# Designing a minibinder for a PadR family regulator

The target is a PadR family transcriptional regulator from Methanosarcinales.

Target sequence: MFSNEKWLREMRKGFLALVILRILAEEPTHGYGIIQKIKELTDNKWEPSPGSVYPILSKFEKMNYIKSKNIGNKKKIYTLTEEGEEILKFTNIQLEKMCKEIKILFGDIF

Starting binder: NEYRRLLRELYKEMQSPDHNHKRIKRIISALLKIVQKYEKVVNKKKEKAKENGDERSEFKYELIMNMYRFMMFILRRILERVEEEEEEEEERRN

Predicted complex (target, then binder):
């Protein structure tokens, strides 16, 4: 079995894609802005590297979950497509199911 | 279903000040077996989607798997705390 630190790293990797989609659902954002929003949302406890974030953005473009628009100086603004909104809706349903299960275990803490 | 019933039983037992460590460990073991079974089924679907070049299905199955892995992490953390409590009680007796 994984150690607690190794397990936490694997869990963060598994949820990074979800968090990116949720950030882009709120507003179009460039890649560095996504990193900063994740850091802000987690009280500076999670700052994913560009090496983790940009490959996911590239994969999402390939799958047509997001689109990009060049804004100069090699910066891209990413926006969610209709297919991206659909996968986010699917993901939110699965996350809500998991949160209900966690609330059973911990009452109203969450 | 049995999974949700076991979750409610675990919560109820954990709320008791004099909770039964052996009962809690049995419930966690049963829950882990259920989640591991679910994860294995979804992993087979993910691997089949990968073989077929179906990247969208593969992504969906990976998300579901990650959620099951997170639930297993939570259950294992609870088990770890229960084992710590058992060790503390044995040390007080000795």
């Amino acid at each position: 079995m994984f150690s607690n630190e190794k397990w936490l790293r694997e869990m963060r990797k598994g949820f990074l894609a979800l968090v990116i989609l949720r950030i882009l659902a709120e507003e179009p954002t460039h890649g560095y802005g996504i990193i900063q929003k994740i850091k802000e949302l987690t009280d500076n406890k999670w700052e994913p590297s560009p090496g983790s974030v940009y490959p996911i953005l590239s994969k999402f473009e390939k799958m047509n979950y997001i689109k990009s628009k060049n804004i100069g100086n090699k910066k891209k603004i990413y926006t969610l497509t209709e297919e991206g909104e659909e996968i986010l809706k699917f993901t939110n349903i699965q996350l809500e199911k998991m949160c209900k299960e966690i609330k059973i275990l911990f009452g109203d803490i969450f | 279903n049995e999974y949700r019933r076991l979750l409610r039983e675990l919560y109820k037992e954990m709320q008791s000040p004099d909770h039964n460590h052996k009962r809690i460990k049995r419930i966690i073991s049963a829950l882990l077996k259920i989640v591991q079974k679910y994860e294995k089924v979804v992993n087979k679907k993910k691997e089949k989607a990968k073989e077929n070049g179906d990247e969208r299905s593969e992504f969906k199955y990976e998300l579901i798997m990650n959620m099951y892995r997170f639930m297993m992490f939570i259950l294992r953390r609870i088990l770890e705390r229960v084992e710590e409590e058992e060790e503390e009680e044995e040390e007080r007796r000795n």

The structures and binding effects described here may be plausible, but all are computed rather than measured.

## The binder's helices 1 and 3

Problem: The starting binder has no reliable pose, so its contacts are unknown. What does R69E + I78V, in helix 3, do?

Solution: Predicted affinity decreases, and the starting design remains the current lead. The mutant also lacks a reliable pose, so no contacts explain the drop.

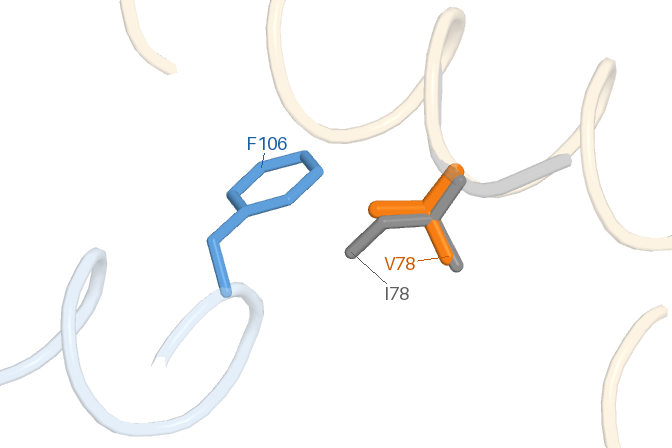
I78V near target F106, with the old binder laid onto the new pose, the old side chain gray, the new one orange and the target blue. Throughout, dashed lines are the polar contacts of just the one model drawn; the text counts only contacts that most of the models share.

Problem: How does Y3K + R56F fare, trading away an aromatic ring in helix 1 and adding one in helix 3?

Solution: Predicted affinity is about the same, and the binder's placement stays uncertain. Neither replacement is kept.

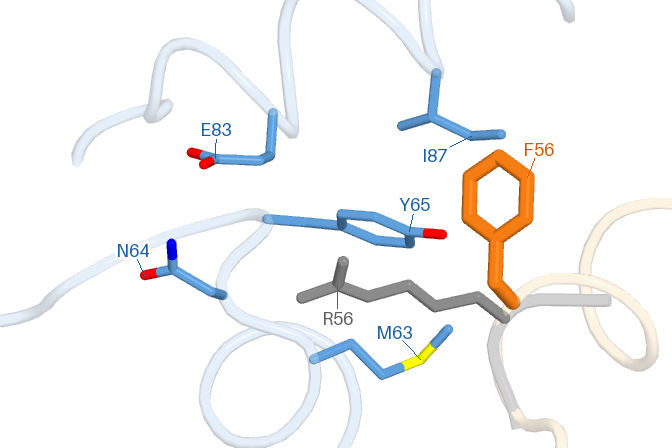
R56F with target M63, N64, Y65, E83 and I87.

Problem: F70W + R77Y puts two large aromatic side chains on helix 3. What follows?

Solution: Predicted affinity is essentially unchanged, still without a dependable binding mode. The current lead stands.

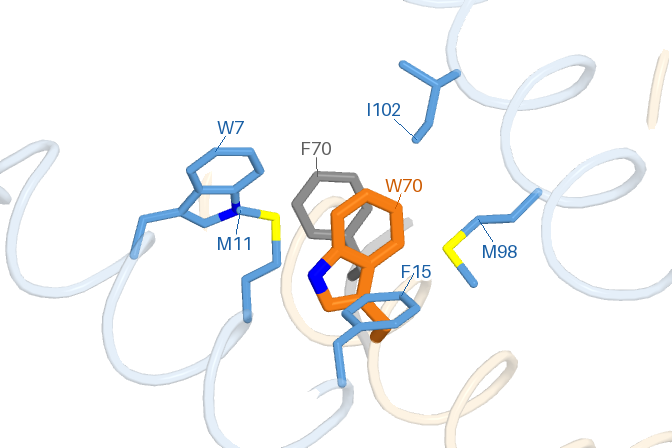
F70W with target W7, M11, F15, M98 and I102.

Problem: Y3F + F59V removes a hydroxyl from helix 1 and a ring from helix 3. What is the effect?

Solution: Predicted affinity is lower, and the mutant is dropped. Neither design offers trustworthy contacts to show why.

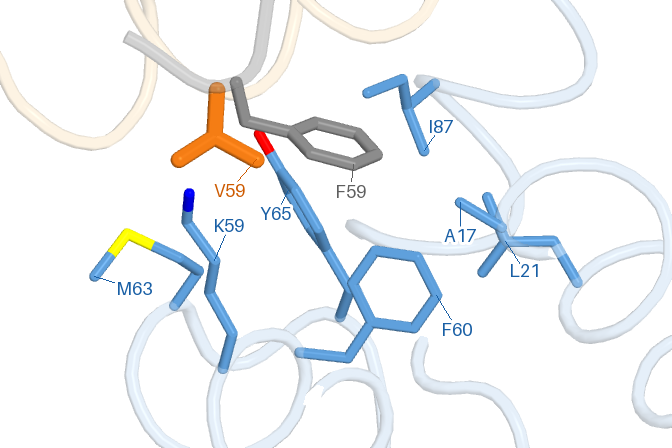
F59V with target residues including A17, L21, F60 and I87.

Problem: In helix 3, E55M + M67L makes an acidic position nonpolar and swaps a flexible side chain for a branched one. How does it compare?

Solution: Predicted affinity increases, and this mutant becomes the current lead. A defined pose emerges: binder M55 lies against target K59, K62 and M63, while binder L67 meets target F15, Q94 and M98. Methionine may suit the lysines' hydrocarbon stems, and leucine the largely nonpolar patch, but their contributions cannot be separated.

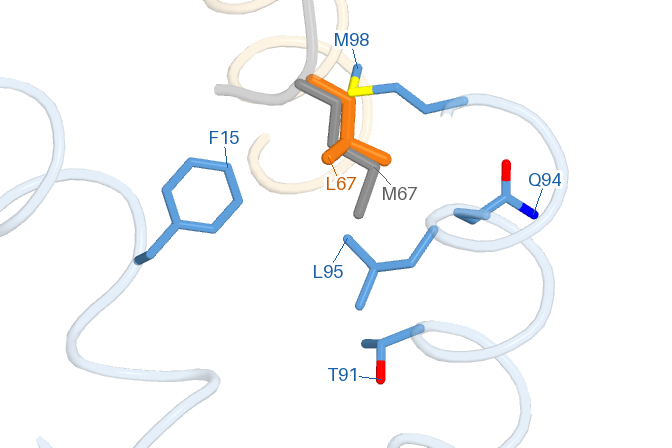
M67L with target F15, T91, Q94, L95 and M98.

## Around target M11, E101 and L105

Problem: Binder Y3 rests on target E101 and hydrogen-bonds to it, while binder F70 touches target M11 and M98. What does Y3T + F70Y do?

Solution: Predicted affinity decreases sharply, so the current lead stays. The mutant can no longer be placed reliably. Threonine may be too short to reach E101, and the added hydroxyl at position 70 may sit poorly between the methionines.

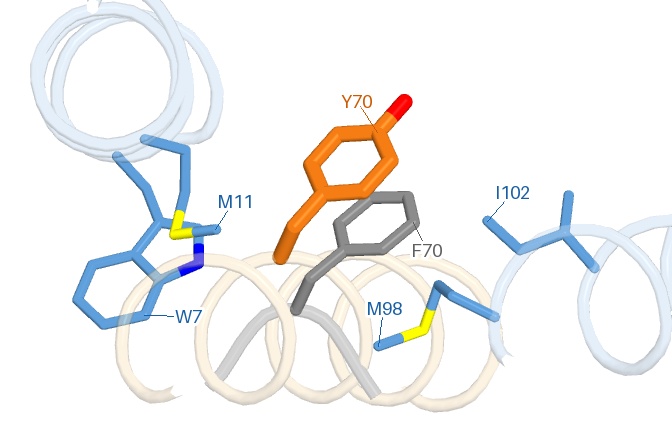
F70Y with target W7, M11, M98 and I102.

Problem: Binder R56 hydrogen-bonds to the backbone of target M63 and contacts target M63, Y65 and E83. With F70 placed as before, what comes of R56G + F70Y?

Solution: Predicted affinity is lower, and neither replacement is kept. G56 only grazes target M63 and Y65, while Y70 touches target M11 and I102, leaving M98. Either change could be costly. Since a pose survives with Y70 here, Y3T probably contributes to the previous mutant's larger loss.

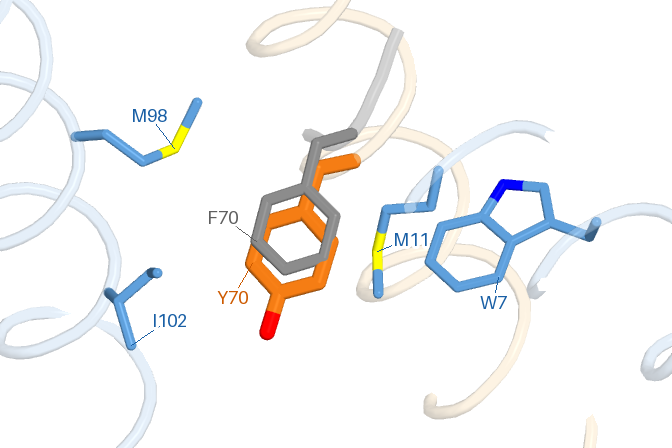
F70Y alongside target W7, M11, M98 and I102.

Problem: Binder Y11 contacts target L105, F106 and G107, and binder K60 lies along target I87 and F90. How does Y11N + K60R fare?

Solution: Predicted affinity is higher, and both replacements carry forward. N11 touches only L105, and R60 keeps lysine's partners. Elsewhere, binder I64 gains target Q94, and binder I74 and I78 gain target F106. Removing the bulky tyrosine may let helix 3 settle against F106, though R60 could also contribute.

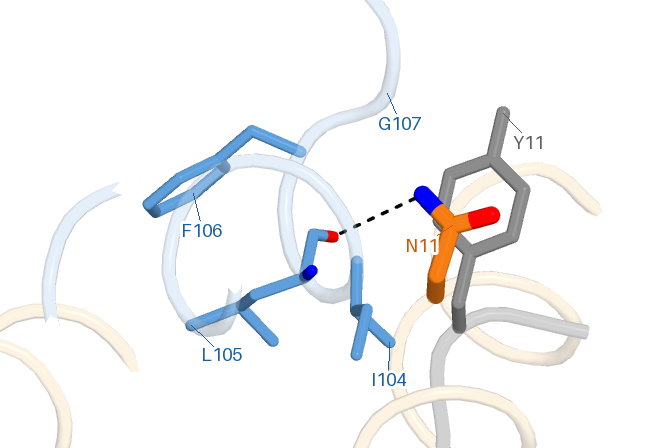
Y11N with target I104, L105, F106 and G107.

## Along helix 3, from target L21 to W7 and F106

Problem: Binder F59 sits among target A17, L21, F60, M63, Y65 and I87, while binder I78 touches target L105 and F106. What happens with F59M + I78D?

Solution: Predicted affinity is far lower, and the mutant is discarded. Its pose becomes uncertain. Aspartate brings charge to a hydrophobic patch, and methionine may fill the pocket less well than a ring; either could be responsible.

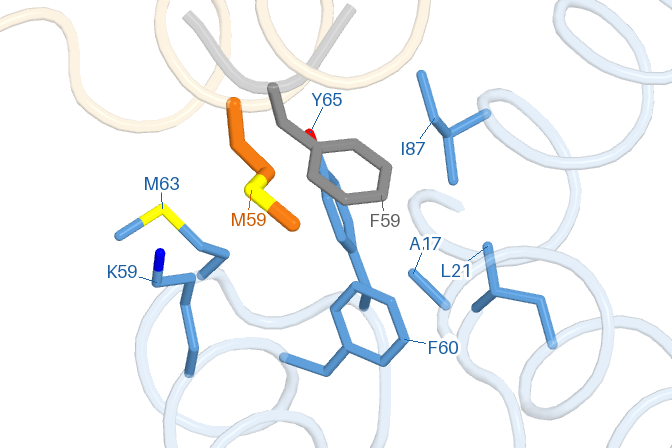
F59M with target residues including A17, L21, F60 and Y65.

Problem: Binder F73 leans on target W7, and binder L75 just brushes target L105. What does F73G + L75F do?

Solution: Predicted affinity increases, making this the current lead. G73 scarcely reaches W7, but F75 packs against L105. Binder R77 picks up target W7, binder M71 gains target M98, and binder M55 regains target K62, while binder I74 loses target I102. The larger side chain at 75 and this repacking plausibly outweigh the lost ring.

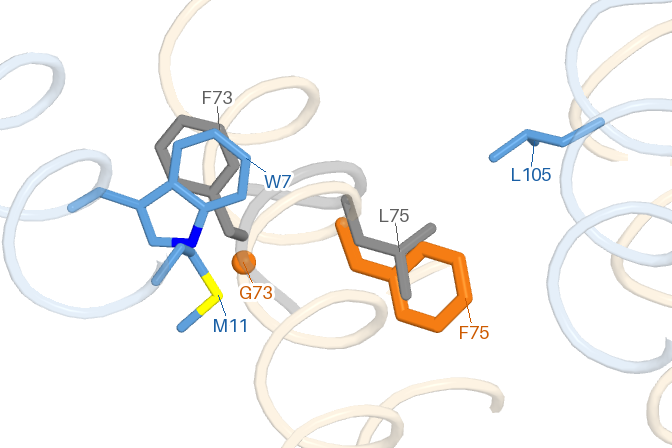
F73G + L75F with target W7, M11 and L105.

Problem: Binder L7 contacts target E101, I104 and L105, and binder F70 now nestles among target W7, M11, F15 and M98. How does L7R + F70N compare?

Solution: Predicted affinity decreases greatly, leaving the current lead in place. No dependable pose remains. Both replacements put polar groups into largely hydrophobic sites, where shedding water is probably expensive.

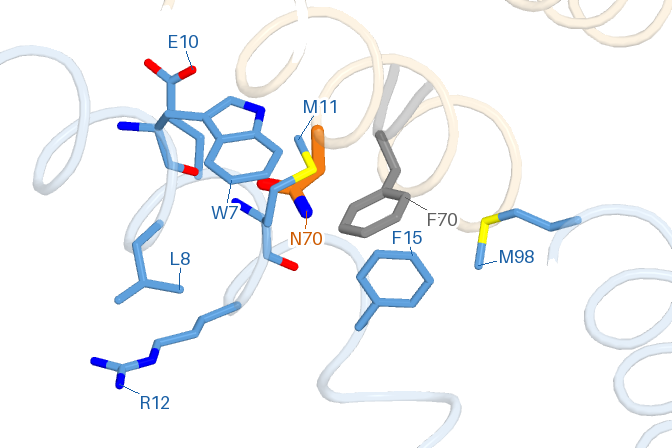
F70N, with the mutant laid onto the earlier pose, near target W7, M11, F15 and M98.

## Around target F90 and I104

Problem: Binder R60 lies against target I87 and F90, and binder I78 against target F106. What is the effect of R60V + I78R?

Solution: Predicted affinity is much lower, and the mutant is set aside. Again, its placement is unreliable. Valine may lack the reach of lysine or arginine at 60, and a charge of either sign may be unwelcome at 78.

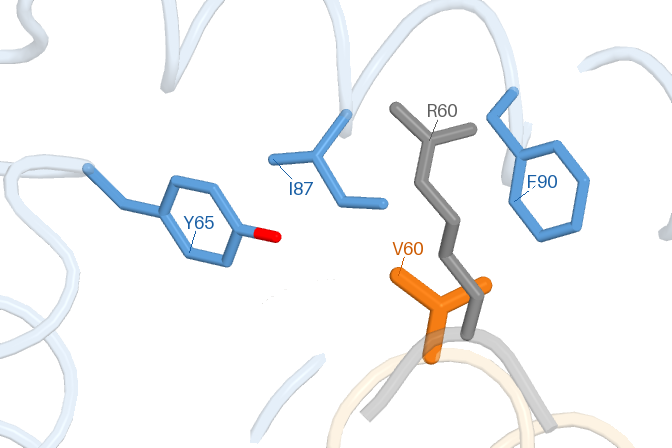
R60V, with the mutant laid onto the earlier pose, near target Y65, I87 and F90.

Problem: Binder R4 touches target I104, and binder I78 still meets target F106. What about R4H + I78Y?

Solution: Predicted affinity decreases, so neither replacement is kept. H4 and Y78 retain the same partners, and the contacts do not explain the loss.

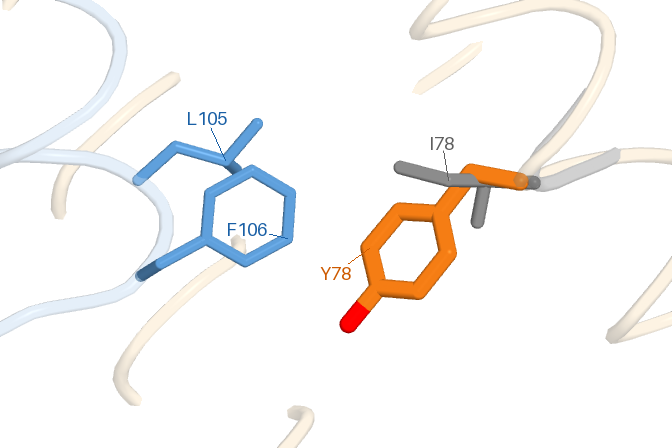
I78Y with target L105 and F106.

Problem: Binder R56 retains its hydrogen bond to the target M63 backbone and its other contacts. Binder L63 touches target L18, F90 and T91. How does R56V + L63V fare?

Solution: Predicted affinity holds about steady, and the current lead is retained. V56 loses the hydrogen bond and only skims target M63 and Y65. V63 keeps leucine's partners and adds target Q94, while binder L67 and I74 gain target L95 and I102, respectively. The gains may offset the losses.

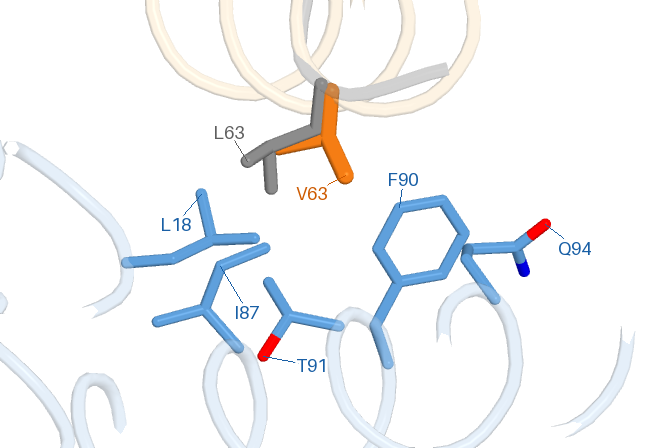
L63V with target L18, I87, F90, T91 and Q94.

Problem: Binder L7 sits against target E101, I104 and L105, and binder I74 against target F106. What does L7V + I74T do?

Solution: Predicted affinity is far lower, and the mutant is dropped. It has no well-defined pose. Valine is shorter and less helix-friendly than leucine, and threonine brings a hydroxyl toward F106, so either may undermine this hydrophobic patch.

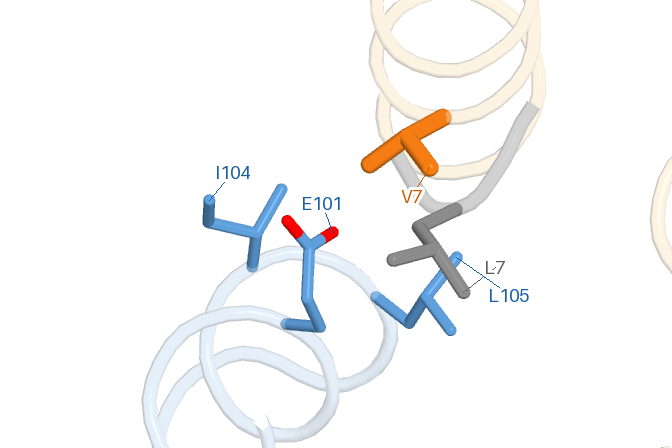
L7V with target E101, I104 and L105.

## Around target Y65 and G14

Problem: Binder R56 contacts target M63, Y65 and E83, and binder N66 contacts target G14. They hydrogen-bond to the backbones of M63 and G14, respectively. What follows from R56D + N66T?

Solution: Predicted affinity increases, and both replacements join the current lead. The backbone bonds disappear, but D56 hydrogen-bonds to target Y65, and T66 touches target G14 and F15. Aspartate is a good acceptor for a tyrosine hydroxyl, and threonine's methyl group may suit F15; neither effect is isolated.

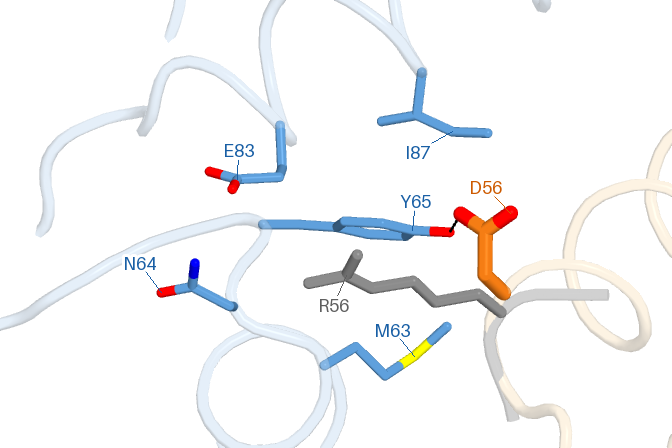
R56D with target M63, N64, Y65, E83 and I87.

## The whole interface

The best design carries Y11N + E55M + R56D + K60R + N66T + M67L + F73G + L75F. Its predicted affinity is far higher than the starting binder's, and its interface is confidently modelled.

Final binder: NEYRRLLRELNKEMQSPDHNHKRIKRIISALLKIVQKYEKVVNKKKEKAKENGDMDSEFRYELIMTLYRFMMGIFRRILERVEEEEEEEEERRN

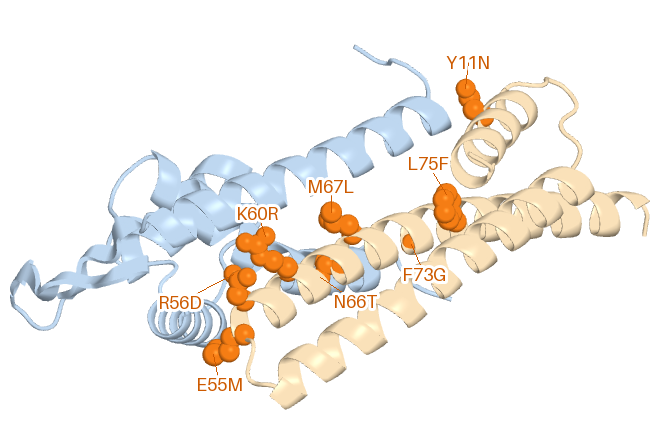
The final complex, with the target pale blue, the binder pale orange and side chains that differ from the start as orange spheres.

The predictions favor a largely hydrophobic face across binder helices 1 and 3. On helix 3, they favor phenylalanine at 59 for the pocket around target L21 and F60, phenylalanine at 70 among target W7, M11, F15 and M98, and leucine at 67 beside it. Nonpolar binder I74, F75 and I78 cover target I102, L105 and F106. On helix 1, L7 meets target I104 and L105, and Y3 hydrogen-bonds to target E101.

Around this core, the favored binder combines methionine at 55, a hydrogen-bond acceptor at 56, a long side chain at 60, threonine at 66 and smaller residues at 11 and 73.

The predictions disfavor charge at binder positions 7 and 78, polar groups at 70 and 74, shortened side chains at 3, 7 and 60, and loss of the ring at 59. Because every mutant pairs two replacements, each of these single-position preferences remains an inference.